A binder for this site on the gammaproteobacterial pilus assembly protein PilZ had to match a chemically mixed surface. Loops and short stretches of strand placed acidic and amide side chains beside prolines, phenylalanines and an arginine. Covering such a surface means burying its nonpolar parts while replacing the hydrogen bonds that its polar groups would otherwise make with water.

Target sequence: MVDNDRRVHSRTALSAKVKVVHEQFGEFVFSTRDISDGGVFIVLNDEPFAPQLGDKVTVQVQGLPVPAPTLDMVVVRQTNDGFGLQFDQNDE

Starting nanobody (VHH): QVQLVESGGGLVQAGGSLRLSCAASGFTLSDYIMAWYRQAPGKEREWVAAIGSKGDLTKYADSVKGRFTISRDNAKNTVYLQMNSLKPEDTAVYYCYVKIDGSYWGQGTQVTVSA

Predicted starting complex, target first:
Amino acid sequence: MVDNDRRVHSRTALSAKVKVVHEQFGEFVFSTRDISDGGVFIVLNDEPFAPQLGDKVTVQVQGLPVPAPTLDMVVVRQTNDGFGLQFDQNDE
Amino acid sequence: QVQLVESGGGLVQAGGSLRLSCAASGFTLSDYIMAWYRQAPGKEREWVAAIGSKGDLTKYADSVKGRFTISRDNAKNTVYLQMNSLKPEDTAVYYCYVKIDGSYWGQGTQVTVSA
Repeated sequence: MVDNDRRVHSRTALSAKVKVVHEQFGEFVFSTRDISDGGVFIVLNDEPFAPQLGDKVTVQVQGLPVPAPTLDMVVVRQTNDGFGLQFDQNDE
Repeated sequence: QVQLVESGGGLVQAGGSLRLSCAASGFTLSDYIMAWYRQAPGKEREWVAAIGSKGDLTKYADSVKGRFTISRDNAKNTVYLQMNSLKPEDTAVYYCYVKIDGSYWGQGTQVTVSA
């Protein structure tokens, strides 16, 4: 089923899909682009999703053979292309 | 510089209708999604509706679904919110919003719905 074309796998990994749930906006599925230390960037492709900095979301990677864990994240950056999300810190 | 100017607010009886307008300048509206938020006294600003850059994708908060319609006229650089079957709980200042590299807000327009 997979891995006959490494370029396809690289693009798929770079554009892996995540389900994002926001308390007011509800549920969306987005492509991702960048992984950074403790975070992920979701790519807007005209989805009508306009959260504010500091809004909390839950995020779940899609398309895995078993359901991925649901991750608590926070909107920390807005750019022309989408939103940066960071893990919600529990530590005080 | 990005500017958003709302208009069309006012006092209306419950069950009535209003159409809000948001005139945009300083950016190309047709490149961006647009949204309406509202804020009632003593409450946090809450999302109402959003619309994709082409006008074909829309989403509404549950509290307004079926009563409000967001639309856009990209040639006029304007976004609209048609509000029908208004209820007293719709009383709020309504804000037009765009996300570019950051958040940009209009000054707001007051909507007051009397019983």

Residues are numbered sequentially along each chain, not by an antibody scheme. All structures and binding effects described here were computed, and none was tested by experiment.

In the starting model, the binder's CDR1 and CDR2 met the target loop around Asp46 and Pro48, while CDR3 reached target Gln78, Thr79 and Asn80. From the framework, Tyr37 and Trp105 lay against target Gln52, and Trp47 against target Gln24 and Phe25. Each variant was made from, and compared with, the best design at that point, called the parent.

## S103K in CDR3

The S103K variant was predicted to bind far more weakly than the parent. Binder Ser103 had hydrogen-bonded to target Gln78 through both its backbone and its side chain. A long, charged lysine probably could not reproduce the close approach of that small hydroxyl, although the variant had no reliable bound arrangement in which to check this. Ser103 was retained.

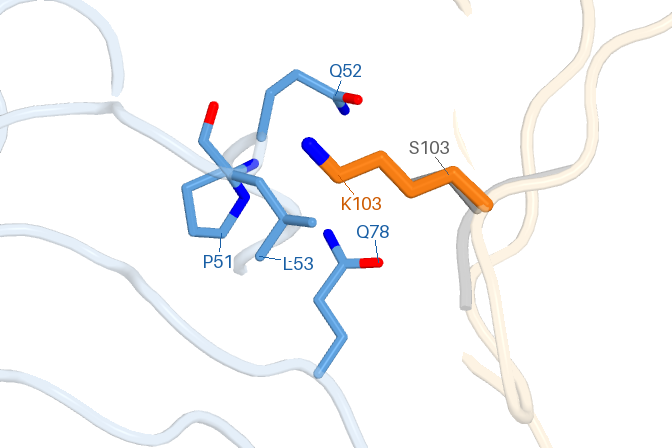
S103K overlaid on the parent's pose, with the old side chain in gray, the new one in orange, and target Pro51, Gln52, Leu53 and Gln78 in blue. In every panel, a dashed line is a polar contact in that particular model; the description keeps to bonds found in a majority of the models.

## I33F, K99Y and I100T in CDR1 and CDR3

Together, I33F, K99Y and I100T were strongly disfavored by the calculation. In the parent, binder Ile33 rested against target Asp46. Binder Lys99 lay along target Gln78 and Phe83 and hydrogen-bonded to the Thr79 backbone, while binder Ile100 paired its main chain with that of target Asn80.

The variant could not be placed on the target with confidence. The new aromatic rings may have crowded the interface, but the loss could not be assigned to any one substitution, and all three were dropped.

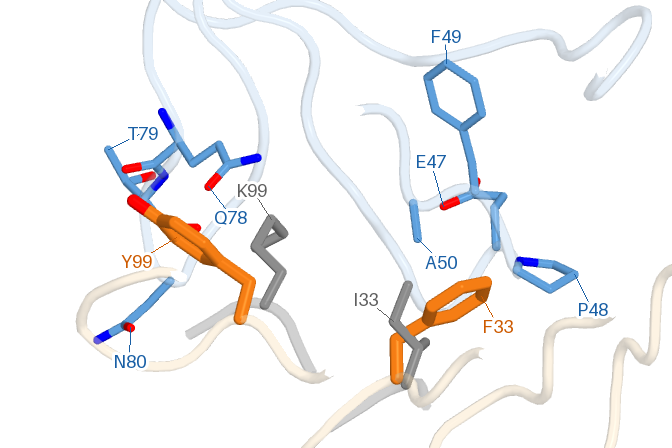
K99Y and I33F superimposed on the parent's pose, near target Glu47 to Ala50 and Gln78 to Asn80.

## D101T in CDR3

Predicted affinity was lower with D101T. Binder Asp101 had only grazed target Gln78, Thr79 and Asn80, and the variant's position on the target was uncertain, so the contacts did not explain the result. Threonine removes a negative charge and adds a branch next to the backbone, either of which might have affected the loop. The parent was kept.

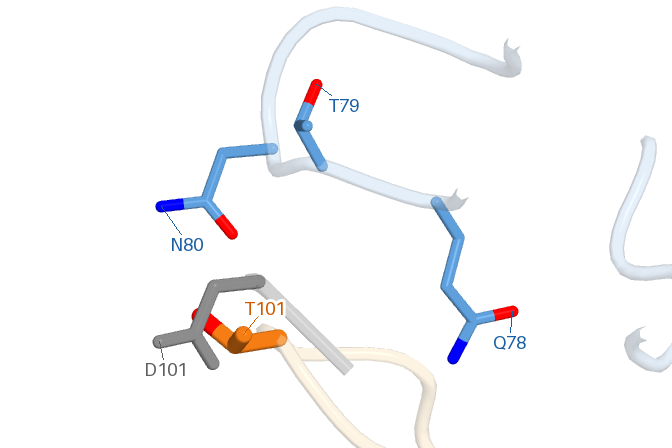
D101T beside target Gln78, Thr79 and Asn80.

## G52L in CDR2

The G52L substitution was predicted to be severely damaging. Binder Gly52 sat just within reach of target Asp46 and Pro48, next to binder Ser53, which hydrogen-bonded to that aspartate. With leucine, no convincing complex emerged. A plausible reading was that the gap between the two loops was too narrow for a large, branched side chain. The substitution was not carried forward.

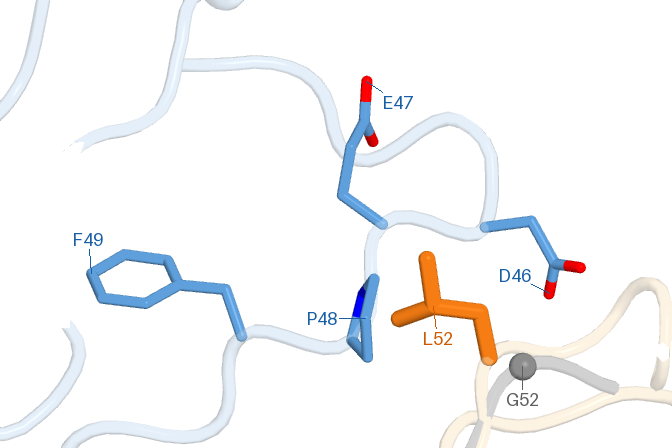
G52L laid onto the parent's pose, with target Asp46, Glu47, Pro48 and Phe49.

## L57F in CDR2

With L57F, the nanobody was predicted to bind much more weakly. Binder Leu57 had made contact with target Asp46 and Pro48, whereas the variant gave no dependable binding geometry. Aromatic rings often stack well on proline, but phenylalanine is larger and flatter than leucine and may not have fitted this space. Leu57 stayed.

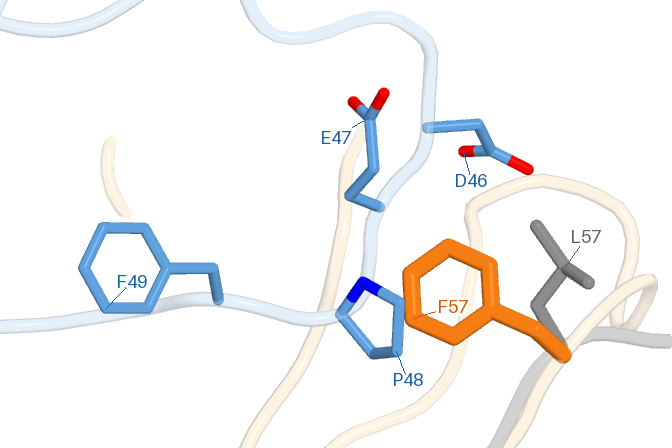
L57F placed on the parent's pose, alongside target Asp46 to Phe49.

## A35G and L57I in CDR1 and CDR2

The calculation strongly disfavored the pair A35G and L57I. Binder Ala35 had been in marginal contact with target Ala50, and binder Leu57 had covered target Asp46 and Pro48. The modeled complex was too uncertain to show what replaced these contacts.

Isoleucine keeps leucine's volume but moves its branch toward the backbone, while glycine removes a methyl group and makes the chain more flexible. Either could have been responsible, and neither was kept.

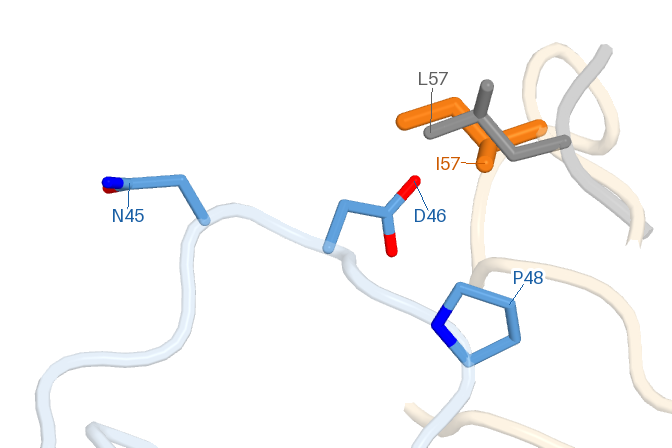
L57I near target Asn45, Asp46 and Pro48.

## S53K and K99N in CDR2 and CDR3

The variant carrying S53K and K99N was predicted to bind more tightly and became the parent. At binder position 53, lysine gave up the serine's side-chain hydrogen bond to target Asp46, kept the main-chain one, and reached the backbone of target Asn45. Binder Asn99 preserved the contact with target Gln78 and the bond to the Thr79 backbone, but no longer lay against Phe83. Elsewhere, binder Ser103 lost its main-chain bond to target Gln78.

A lysine plausibly suited this acidic target loop, offering both positive charge and a donor for backbone carbonyls. Its contribution was not separated from that of Asn99.

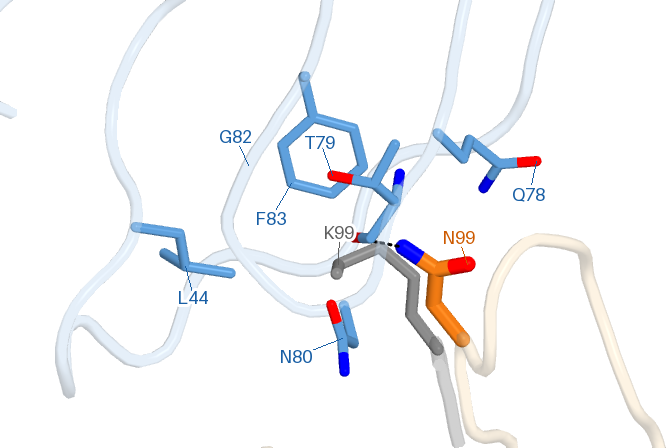
K99N among target Leu44, Gln78, Thr79, Asn80, Gly82 and Phe83.

## D101E in CDR3

D101E was predicted to be tolerated, with affinity essentially unchanged. In this parent, binder Asp101 hydrogen-bonded to the backbone of target Asn80. Glutamate, one methylene longer, rested against target Thr79 instead, and a close approach between the negative charges of binder Asp56 and target Asp46 disappeared. These gains and losses may have canceled out. The parent remained as it was.

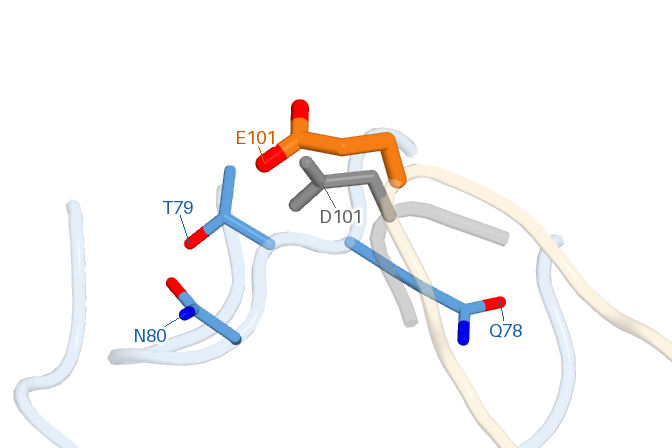
D101E next to target Gln78, Thr79 and Asn80.

## Y32S, G52S and Y97K across the CDRs

Combining Y32S, G52S and Y97K gave a higher predicted affinity, and all three were carried forward. Binder Ser32 kept little of the tyrosine's contact with target Asn80. Binder Ser52 settled against target Asp46, suggesting room for a small side chain where leucine had been disfavored. Binder Tyr97 had lain on target Ala50 and hydrogen-bonded to Gln78 and the Pro51 backbone. Lysine kept those bonds and added one to the backbone of target Ala50.

The surroundings shifted too. Binder Lys53 exchanged the backbone of target Asn45 for that of Asn80, and binder Ile100 and Gly102 formed main-chain pairings with target Asn80 and Gln78, respectively. Binder Leu57 lost contact with target Asp46, and binder Asn99 lost its bond to target Thr79. Better seating of CDR3 may have helped, but this variant alone did not identify the substitution responsible.

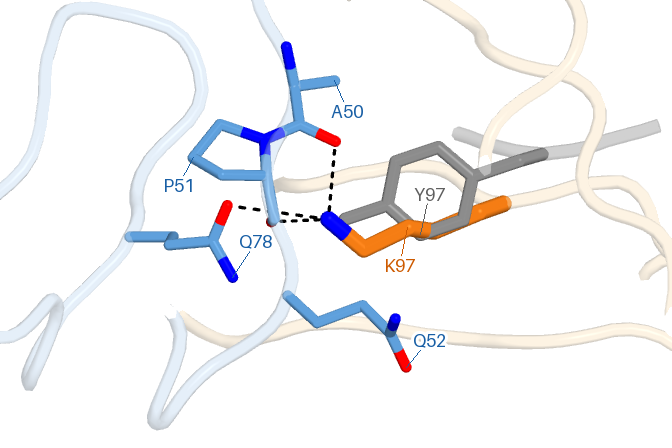
Y97K with target Ala50, Pro51, Gln52 and Gln78.

## I33T in CDR1

On its own, I33T was predicted to be advantageous, and this variant became the parent. Binder Ile33 had pressed a nonpolar side chain against target Asp46, whereas threonine lay on target Pro48. Binder Ser52 now hydrogen-bonded to target Asp46, and binder Lys53 to the backbone of target Leu44 and Asn45.

In exchange, binder Lys53 and Asn99 lost their packing against target Asp46 and Gln78, respectively, and binder Lys97 lost its bond to target Ala50. The smaller, more polar threonine probably gave CDR2 room to satisfy the polar groups of the acidic loop.

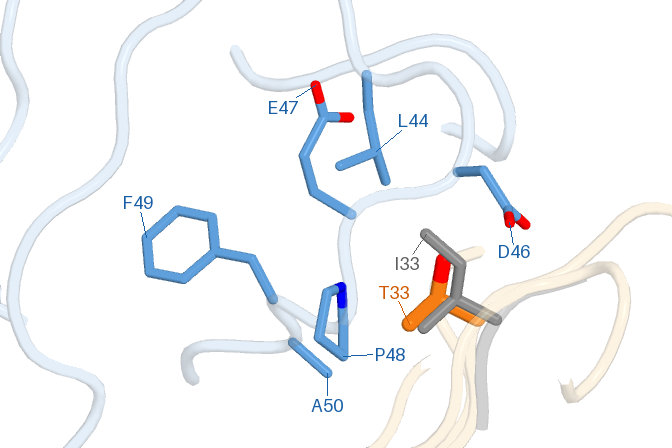
I33T beside target Leu44 and Asp46 to Ala50.

## K97G in CDR3

K97G made the predicted affinity far lower and was discarded. Binder Lys97 had run across target Ala50 to hydrogen-bond with Gln78 and the Pro51 backbone, while glycine made no persistent contact. Binder Gly102 also lost its bond to target Gln78, and binder Asn99 shifted from target Phe49 and Ala50 toward Pro51 and Gln78. A new bond from binder Thr33 to the backbone of target Glu47 did not compensate. The lysine appeared to matter as a bridge between the target's loop and strand.

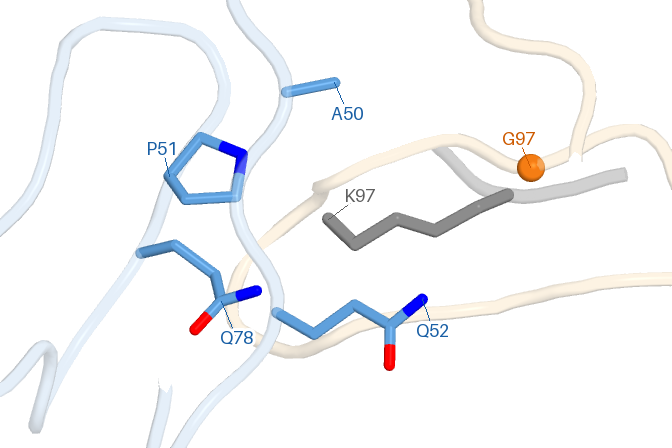
K97G facing target Ala50, Pro51, Gln52 and Gln78.

## L57A in CDR2

The L57A variant was predicted to bind more weakly. Alanine still touched target Pro48, as binder Leu57 had, so no change of partner accounted for the loss. A methyl group presumably buried less of the proline ring. Taken with the phenylalanine result, this suggested a preference for leucine's intermediate size, and leucine was retained.

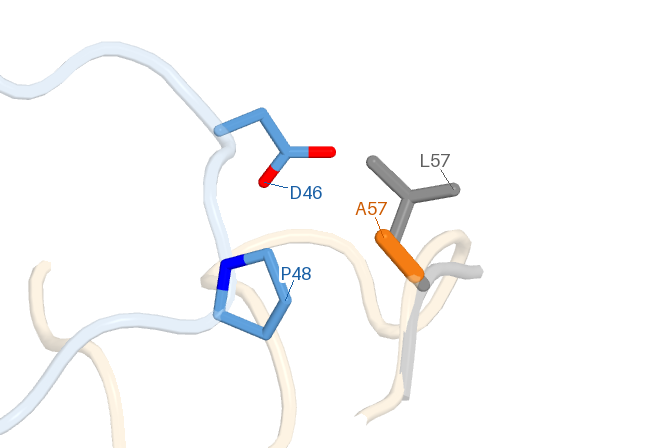
L57A near target Asp46 and Pro48.

## K97Y in CDR3

K97Y, a return to the starting residue, was strongly disfavored by the calculation. Tyrosine reproduced the lysine's contacts with target Ala50, Pro51 and Gln78 and added packing on Pro51, so its own contacts did not explain the drop.

The losses lay elsewhere: binder Asn99 let go of target Phe49 and Ala50 while gaining contact with Gln78, and binder Lys59 no longer rested on target Phe25. The ring may have displaced its neighbor, or the positive charge may have mattered. Lys97 was kept, now supported by two single substitutions.

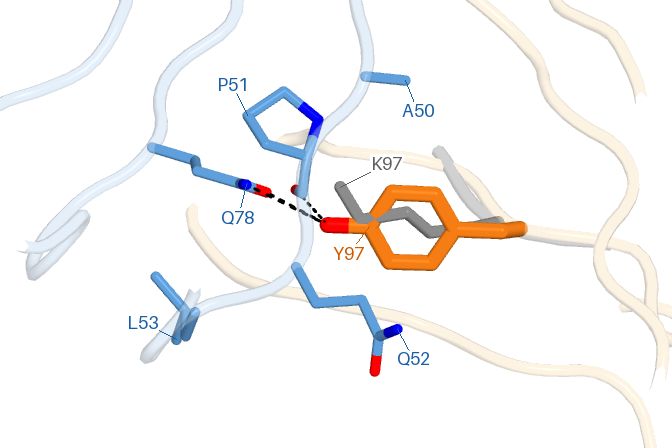
K97Y with target Ala50 to Leu53 and Gln78.

## D31P and D101E in CDR1 and CDR3

Introduced together, D31P and D101E were favored by the calculation, and both entered the parent. Binder Asp31 had only brushed target Asn80, but Pro31 hydrogen-bonded to it through the main chain, and neighboring Ser32 gained a bond to it as well. Binder Asp101 had made little contact with target Gln78 and Thr79, whereas Glu101 formed a salt bridge with target Arg77.

Proline may have steadied CDR1, and glutamate offered extra reach. Because D101E had been neutral in an earlier parent, the gain could have come from Pro31, from the glutamate's altered surroundings, or from both.

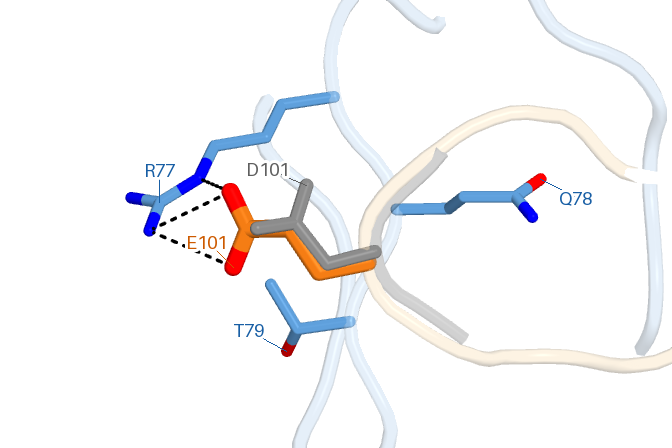
D101E alongside target Arg77, Gln78 and Thr79.

## V98P in CDR3

The V98P substitution was predicted to be damaging and was not adopted. The main chain of binder Val98 had hydrogen-bonded to target Gln78, which proline scarcely reached. Proline lacks an amide hydrogen and restricts backbone geometry, which may also explain why binder Ile100 lost its bond to the same glutamine. Binder Lys97 moved its packing from target Ala50 to Gln52, and binder Asn99 traded its bond to target Phe49 for bonds to Gln78 and Thr79, without making up the difference.

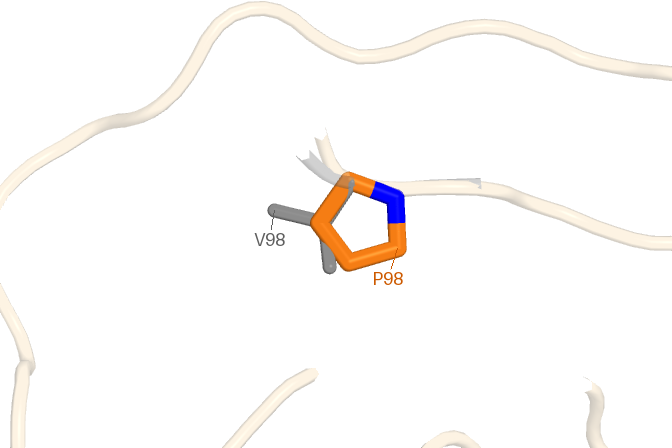
V98P in close-up, with no target residue near enough to be drawn.

## T33Q and L57V in CDR1 and CDR2

With T33Q and L57V, predicted affinity was much lower, and the parent was kept. Binder Gln33 left target Pro48 to contact Leu44 and hydrogen-bond to the Glu47 backbone, while binder Val57 stayed on the proline with a shorter side chain. Binder Ser103 gained contact with target Leu53, but binder Lys97 came off target Ala50 and binder Gly102 lost its bond to target Gln78. Poorer coverage of the proline and a disturbed CDR3 were plausible causes, though the two substitutions were not tested separately.

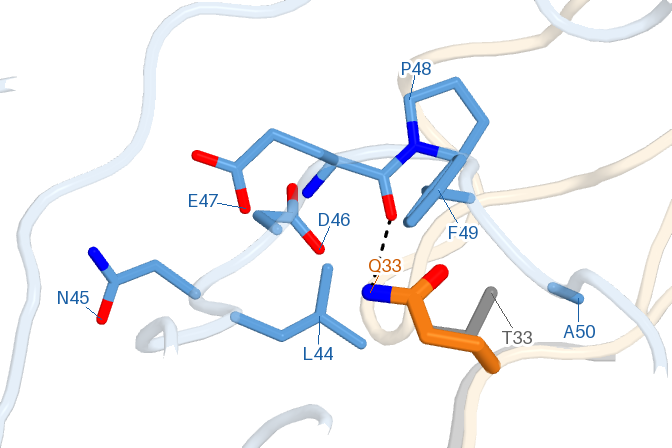
T33Q beside the target loop from Leu44 to Ala50.

## The resulting design

The best design overall was the variant that added D31P and D101E to Y32S, I33T, G52S, S53K, Y97K and K99N. It was predicted to bind far more tightly than the starting nanobody, although its interface was modeled with only moderate confidence.

Final sequence: QVQLVESGGGLVQAGGSLRLSCAASGFTLSPSTMAWYRQAPGKEREWVAAISKKGDLTKYADSVKGRFTISRDNAKNTVYLQMNSLKPEDTAVYYCKVNIEGSYWGQGTQVTVSA

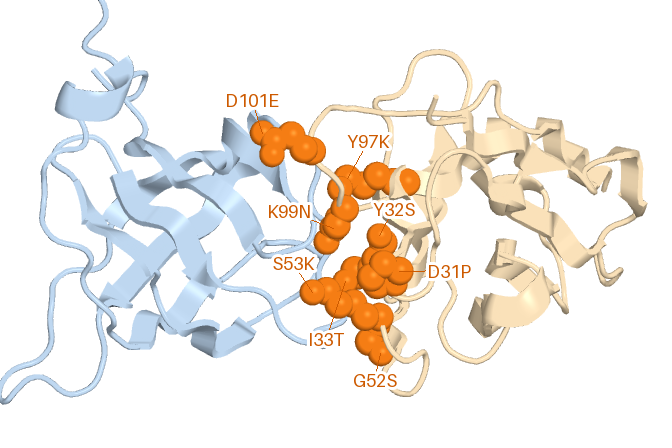
The whole final complex, with the target in pale blue, the binder in pale orange, and side chains that differ from the start as orange spheres.

## What the predictions favored

The predictions favored a binder that hydrogen-bonded to the target's exposed backbone and to Gln78 and Asn80. The clearest side-chain preference was for lysine at binder position 97, linking target Pro51 to Gln78. Binder Lys53 reached the backbone of target Leu44, Asn45 and Asn80, and binder Asn99 that of target Phe49. Binder Pro31 and Ser32 engaged target Asn80, and binder Glu101 paired with target Arg77, though these five residues were favored only in combinations. The CDR3 main chain at positions 98, 100 and 102 held target Gln78.

Around target Asp46 and Pro48, the preferred binder residues were a small polar serine at 52, threonine at 33 and leucine at 57. Binder Tyr37 and Trp105 covered target Gln52, and binder Trp47 and Lys59 met the patch around target Phe25, but these positions were never varied. Nor was binder Asp56, whose charge remained close to that of target Asp46.

The calculations argued against bulk at binder position 52, a larger or smaller side chain at 57, glycine or tyrosine at 97, proline at 98, threonine at 101 and lysine at 103. Every variant that introduced an aromatic ring was strongly disfavored. At the positions explored, the predictions leaned toward compact side chains where the loops met closely, and long, flexible ones where a polar partner lay farther away.